# Shaping a nanobody surface against the pyruvate dehydrogenase complex repressor

## The target and its site

The target is the pyruvate dehydrogenase complex repressor from Pseudomonadota, a bacterial transcription regulator of the GntR family; the sequence used here may cover one domain of it. The binder is a nanobody, a single antibody domain that meets its target mainly through three variable loops, CDR1, CDR2 and CDR3. Every structure and every outcome below is a computed estimate of binding, and none has been tested at the bench.

Target sequence: MQFETINPPKVSDVIVSQIEQLILDGVLKPGERLLPERELAQELNVSRPSLREAITTLKSRGLLRSSRGGRHYVVDIIAPALTDPLVELLKNHPKTMFDVLELRHALEEVAAYFAALRATEADREILRCRFAELEEIQHGGRDPQHDAMVDANFHLAIADASHNVALIHVMRSLFSLLLGNICRSLERLYTRESSYVIVHSQHEAILQAVLERNPETARQAAHVHLAFVETTLRELDEETSRQERSQSRLRNLPDLEASPSP

Starting nanobody: QVQLVESGGGLVQAGGTLKLSCAASGSLAGFKLLAWYRQAPGKQRELVASIFRSGFAKYADSVKGRFTISKDNAENTLYLRMNSLKPEDTAVYYCKAIRVDATDADDYWGQGTQVTVSS

Residues are numbered sequentially along each chain. The site on the target is mostly helical, with a short loop at I137 and Q138. It combines two characters. One is acidic, with E135, E136, E193 and E204 spread across it. The other is a less polar strip formed by V197 and I198, with Y196, H200 and S201 close by in sequence and F228 on another helix. In the starting design, the binder's K96 and R53 form salt bridges with the target's E193 and E204, while its L33, I98 and V100 rest against V197. Each variant below is built on the current lead, which is replaced only when a variant scores above it.

## The CDR3 flanks

The first variant carries two substitutions in CDR3, K96Y and T103N. In the starting design, K96 forms a salt bridge with the target's E193, and T103 sits against F228. The pair scores below the starting design, which remains the current lead. The model does not place either new side chain with confidence, so the new contacts are unknown. A likely factor is charge, since neutral tyrosine cannot keep a salt bridge with E193, but the two substitutions are not separated.

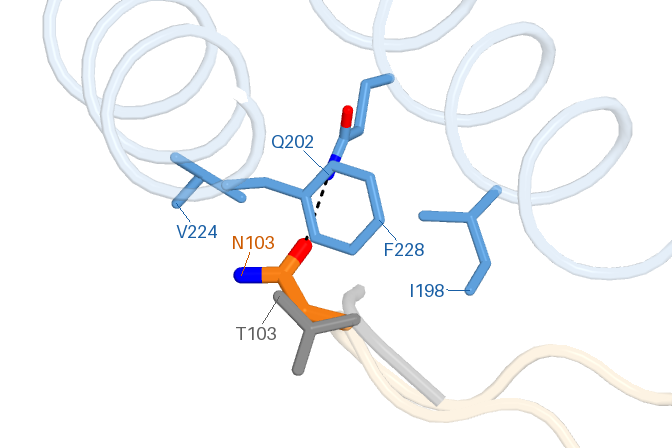
Close-up of T103N, with the old side chain in gray, the new one in orange and the target's I198, Q202, V224 and F228 in blue. In every panel, a dashed line is a polar contact in that particular model; the text counts only contacts that most of the models share.

Next come D104Y and A105W, neighbours in the same loop. D104 makes only marginal contact with the target's I198, whereas the small A105 sits directly against it. This variant scores far below the current lead, which is unchanged. Again the modelled positions of the new side chains are too uncertain to read. Both replacements are much larger than the originals, and the space beside I198 may not accommodate that added bulk; which of the two matters more cannot be told.

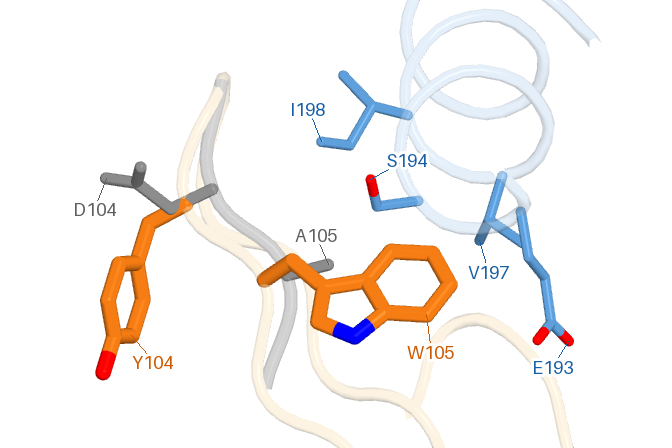
Close-up of D104Y and A105W, with the target's E193, S194, V197 and I198 drawn.

## CDR1 against V197

The next variant moves to CDR1 with G30D and L33W. G30 has no steady contact with the target, and L33 packs against V197. With both substitutions in place, the design scores far above the current lead and replaces it. W33 keeps the contact with V197 and adds one with E193, while D30 still touches nothing steadily. The larger aromatic surface of tryptophan probably helps, although this variant alone cannot divide the gain between the two positions.

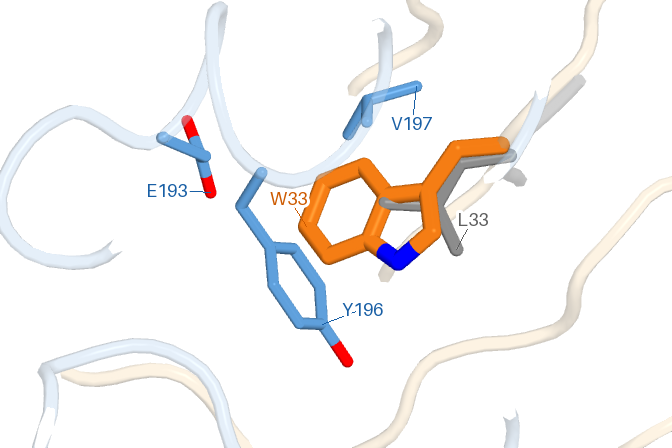
Close-up of L33W, with the target's E193, Y196 and V197 drawn.

## V100 at the centre of CDR3

V100 lies against three target residues: V197, I198 and S201. The variant V100A trims this side chain. It scores below the current lead and is not carried forward. A100 only grazes V197 and S201 and no longer reaches I198. Elsewhere, the binder's K32, L47 and A105 pick up contacts with V197, H139 and S194, but T103 loses F228. The simplest inference is that alanine is too small to fill the space valine occupies.

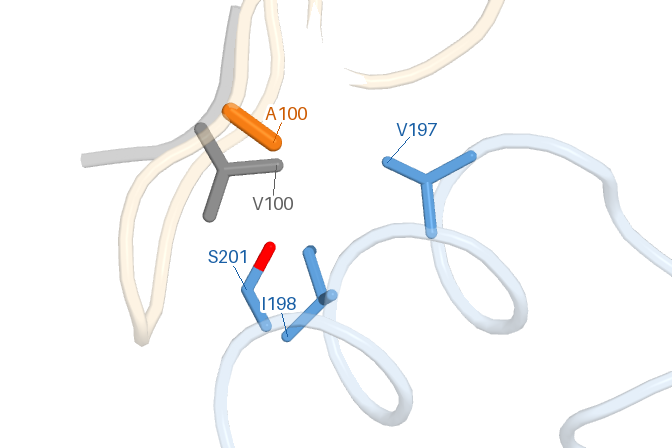
Close-up of V100A, with the target's V197, I198 and S201 drawn.

The same position then receives a larger aliphatic side chain, V100I, in place of the valine that touches V197, I198 and S201. The result falls far below the current lead, which stands. I100 keeps only I198, while K58 in CDR2 gains a hydrogen bond to the backbone of E136 and a contact with Q138. As isoleucine is just as greasy as valine, size is the more plausible issue: the extra bulk seems to fit poorly here.

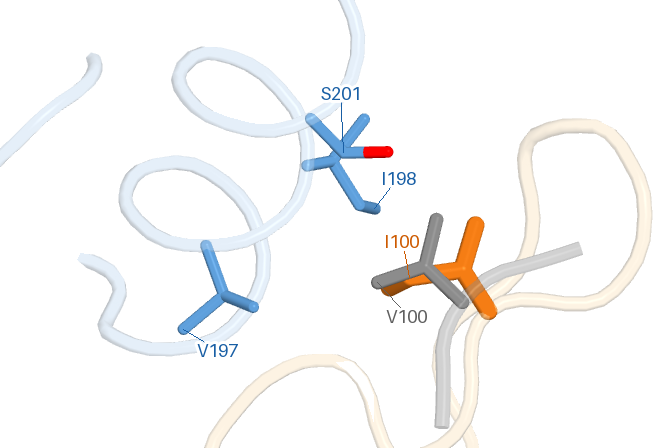
Close-up of V100I, with the target's V197, I198 and S201 drawn.

## Where CDR1, CDR2 and CDR3 converge

One variant now changes two loops together, with W33H in CDR1 and F52Q in CDR2. W33 packs against E193 and V197; F52 packs against Y196 and H200. The combination scores below the current lead, and neither substitution is kept. H33 retains V197 but not E193. Q52 stays on H200, adding a hydrogen bond to it, but gives up Y196, and K32 loses its hydrogen bond to S201. Two large aromatic side chains have given way to smaller, more polar ones, which probably costs packing, though the share of each is unknown.

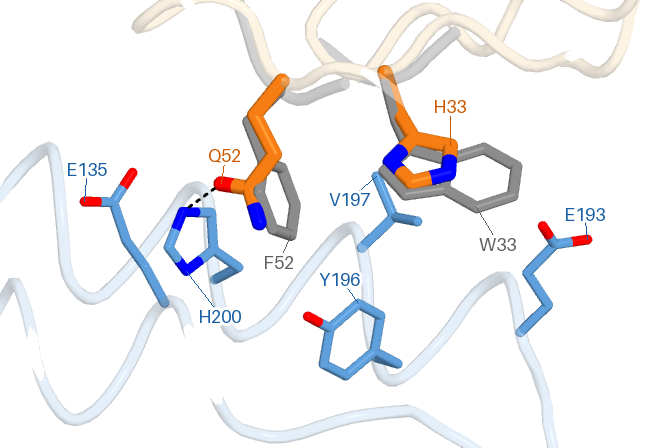
Close-up of W33H and F52Q, with the target's E135, E193, Y196, V197 and H200 drawn.

In CDR3, I98R replaces an isoleucine that packs against E193 and V197. An arginine here would bring positive charge close to an acidic residue, at the price of a greasy side chain beside a valine. The variant scores far below the current lead, so I98 stays. No reliable position emerges for R98, and whether it reaches E193 remains unclear. The loss of a compact nonpolar side chain against V197 is a reasonable, unproven explanation.

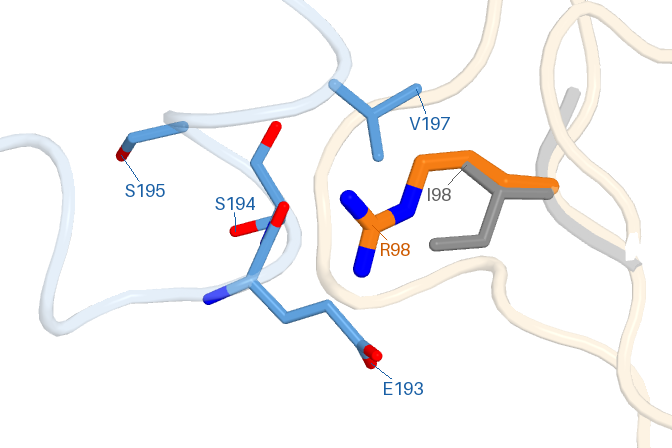
Close-up of I98R, with the variant laid onto the earlier design's pose and the target's E193, S194, S195 and V197 drawn.

Back in CDR2, F52I exchanges an aromatic side chain for a branched aliphatic one. F52 packs against the target's Y196 and H200. This substitution scores far below the current lead and is set aside. The model is not sure where I52 goes, so specific lost contacts cannot be named. Isoleucine is nonpolar like phenylalanine but lacks the flat ring, which suggests that greasiness alone is not enough beside Y196 and H200.

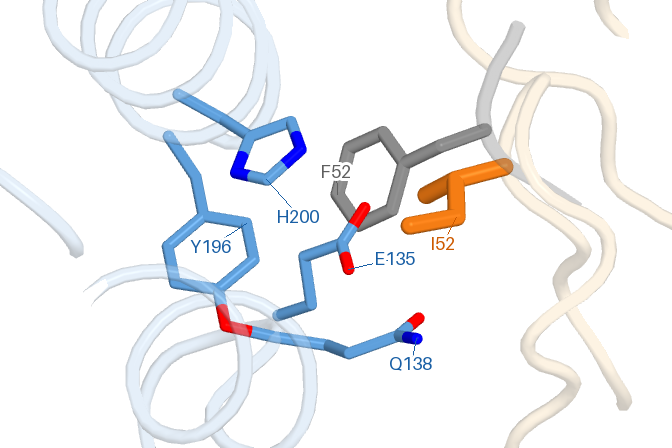
Close-up of F52I, with the target's E135, Q138, Y196 and H200 drawn.

A related variant pairs F52I with S54G. Here F52 again starts from its contacts with Y196 and H200, and S54 from a hydrogen bond to E135. The pair also lands far below the current lead, which does not change. I52 holds on to H200 but not Y196, and G54, with no side chain to offer, comes only loosely near E135 and E204. K32 shifts from S201 towards V197 and H200, and F56 leaves E135. Because F52I alone already gives a large drop, the effect of S54G cannot be isolated.

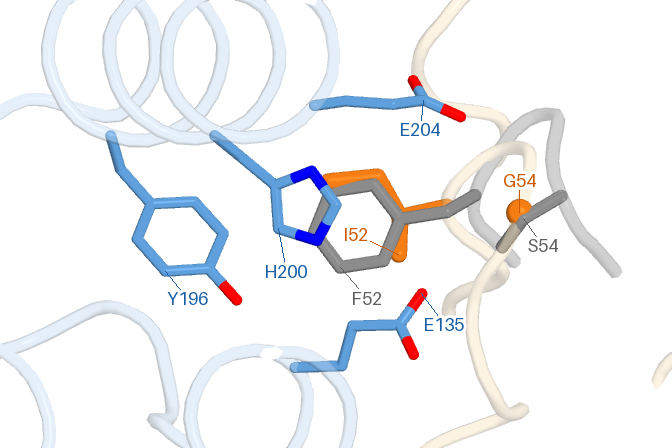
Close-up of F52I and S54G, with the target's E135, Y196, H200 and E204 drawn.

V100Q returns to the valine that touches V197, I198 and S201, this time with a longer, polar side chain. It scores far below the current lead, and valine is retained. The placement of Q100 is not modelled with confidence. Glutamine is both larger and more polar than valine, and either property could count against it next to V197 and I198.

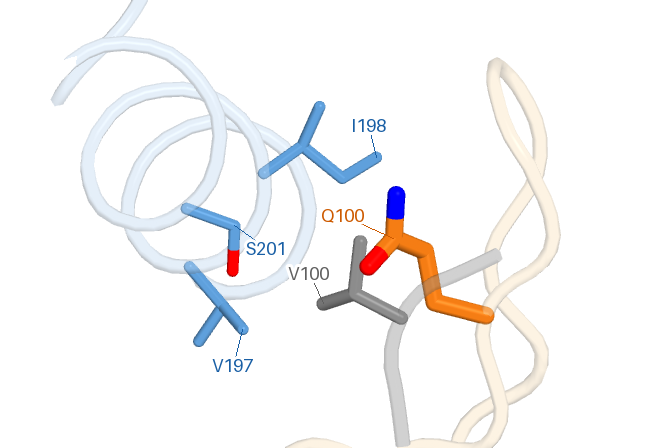
Close-up of V100Q, with the target's V197, I198 and S201 drawn.

The variant W33L restores the original leucine in CDR1 while leaving D30 in place. The tryptophan being replaced packs against E193 and V197. Its score is below that of the current lead, so W33 remains. L33 touches V197 only. This isolates the position: with D30 present, tryptophan is computed to be better than leucine, plausibly through its larger surface. What D30 itself contributes is still open.

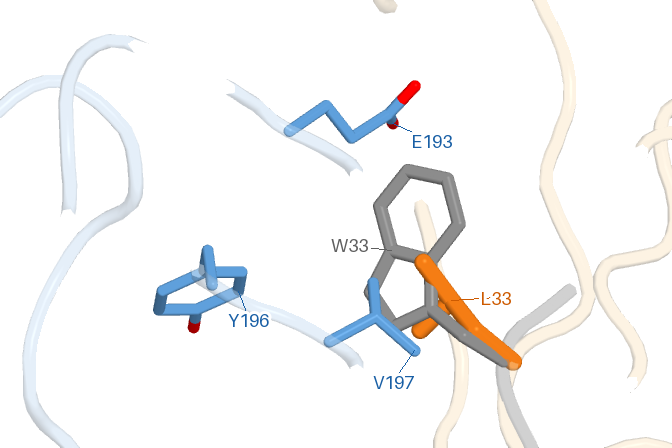
Close-up of W33L, with the target's E193, Y196 and V197 drawn.

## CDR1 and CDR2 along the acidic edge

S54Y places a large aromatic side chain where a small serine makes a hydrogen bond to the target's E135. The outcome is far below the current lead, and S54 is kept. Y54 has no dependable modelled position. Tyrosine also carries a hydroxyl, so polarity alone does not explain the drop; its much greater size is the likelier problem.

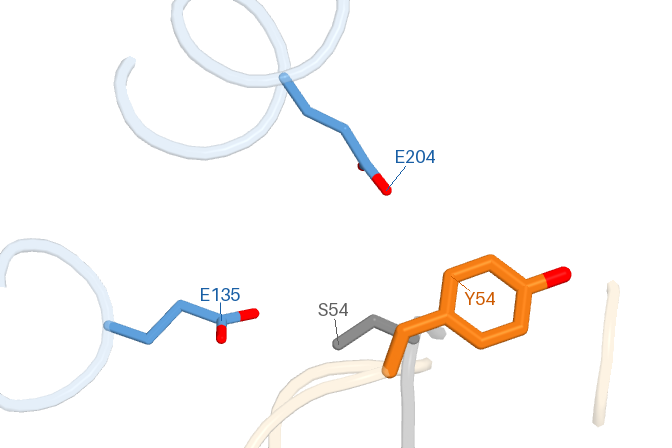
Close-up of S54Y, with the target's E135 and E204 drawn.

In CDR1, K32E reverses a charge. In the current lead, K32 packs against S201 and makes a hydrogen bond to it, with the acidic E204 in the neighbourhood. The variant scores above the current lead and takes its place. E32 packs against V197 and S201 and makes a hydrogen bond to H200, yet it also sits near E204, which has the same charge. The contacts do not fully explain the gain; perhaps the new ones outweigh the repulsion expected from E204.

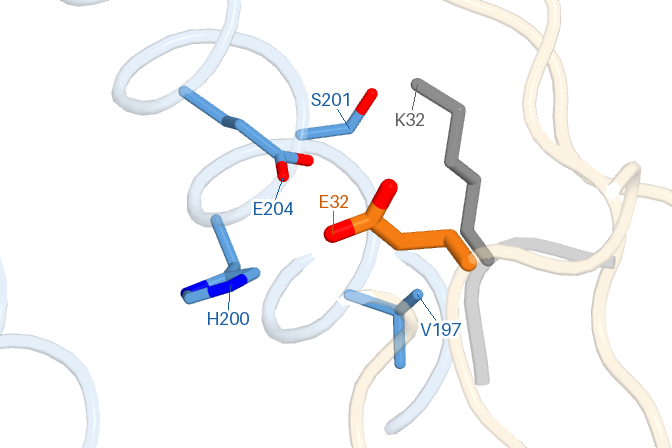
Close-up of K32E, with the target's V197, H200, S201 and E204 drawn.

F52Y is tried on this new lead. It keeps the aromatic ring of F52, which packs against Y196 and H200, and adds a hydroxyl. The score drops far below the current lead, and F52 stays. Y52 makes a hydrogen bond to Y196 and still packs against H200. W33 gains H139, but E32 loses V197, I98 loses E193, and the backbone hydrogen bond from A102 to Q202 disappears. One polar contact apparently does not repay those losses.

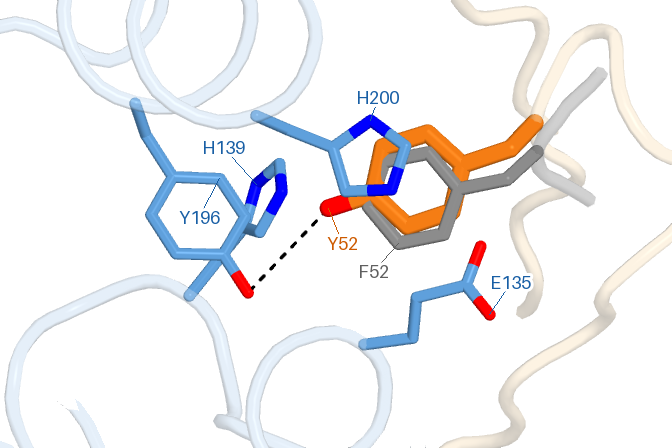
Close-up of F52Y, with the target's E135, H139, Y196 and H200 drawn.

Two CDR3 substitutions follow together, I98Y and D104F. I98 packs against E193 and V197, while D104 has only a slight contact with I198. The variant scores far below the current lead, which is retained. Neither new side chain is placed with confidence. Both are bulky aromatics, and crowding is a fair guess, but the two effects cannot be told apart.

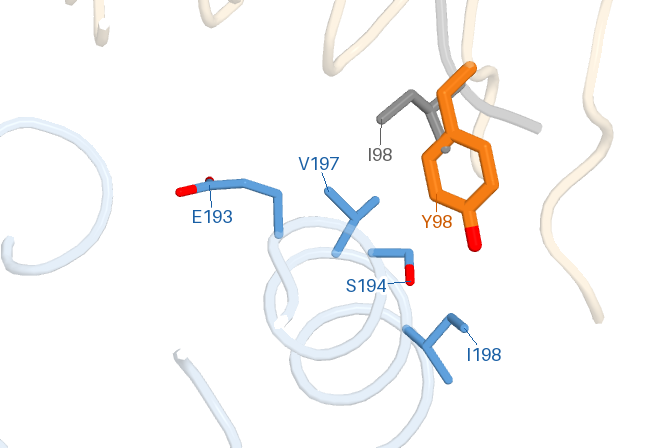
Close-up of I98Y, with the target's E193, S194, V197 and I198 drawn.

F52W enlarges the aromatic side chain that packs against Y196 and H200. It scores above the current lead and replaces it. W52 keeps both contacts, adds packing against E135 and V197, and makes a hydrogen bond to the backbone of E135. A broader aromatic surface with some capacity for hydrogen bonding is a plausible reason.

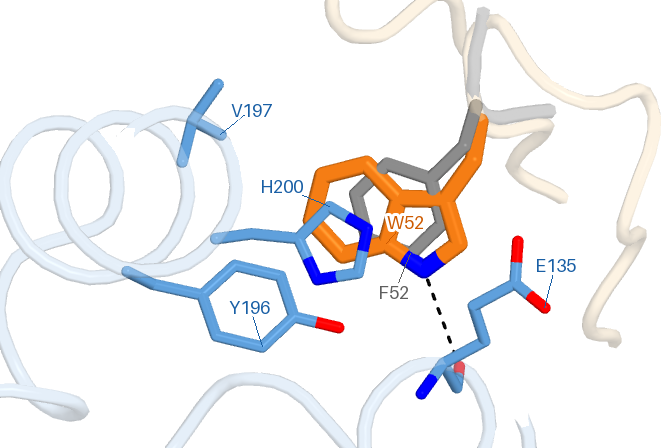
Close-up of F52W, with the target's E135, Y196, V197 and H200 drawn.

## The resulting interface

The best design overall is this last one, which carries G30D, K32E, L33W and F52W relative to the start. It scores far above the starting design, and its interface is modelled with confidence.

Final nanobody: QVQLVESGGGLVQAGGTLKLSCAASGSLADFEWLAWYRQAPGKQRELVASIWRSGFAKYADSVKGRFTISKDNAENTLYLRMNSLKPEDTAVYYCKAIRVDATDADDYWGQGTQVTVSS

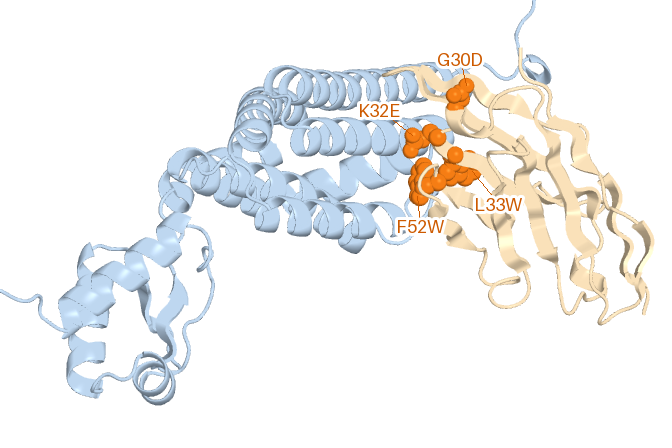
The whole final complex, with the target in pale blue, the binder in pale orange and the side chains that differ from the start as orange spheres.

## What this target wants from a binder

The predictions favor large aromatic side chains at two positions, 33 and 52. At 33, tryptophan scores above leucine, reaching E193 as well as V197; histidine was tried only alongside F52Q. At 52, tryptophan is preferred to phenylalanine, while isoleucine and tyrosine each fall far below phenylalanine. An aromatic ring is therefore not sufficient in itself, and the tyrosine result warns against judging a substitution by one new hydrogen bond.

CDR3 calls for closer fitting. Valine at 100 outscores alanine, isoleucine and glutamine, which points to a nonpolar side chain of intermediate size against V197, I198 and S201. Isoleucine at 98 is favored over arginine; tyrosine also fares badly there, but only in company with D104F. Bulk near I198, at 104 and 105, looks risky, though those substitutions were never tested singly.

Around the acidic residues, small details matter. Serine at 54, bonded to E135, is much preferred to tyrosine. K96 pairs with E193, and losing that charge is a likely but unisolated cost. R53 and K58, which engage E204 and the E135 to I137 stretch, were never varied, so keeping them is prudent rather than proven. Still, positive charge is no universal rule: glutamate at 32 is predicted to be better than lysine despite E204 nearby. The broad advice is to cover V197, Y196 and H200 with wide aromatic surface, keep the CDR3 core compact and nonpolar, and avoid bulk where a small side chain already fits.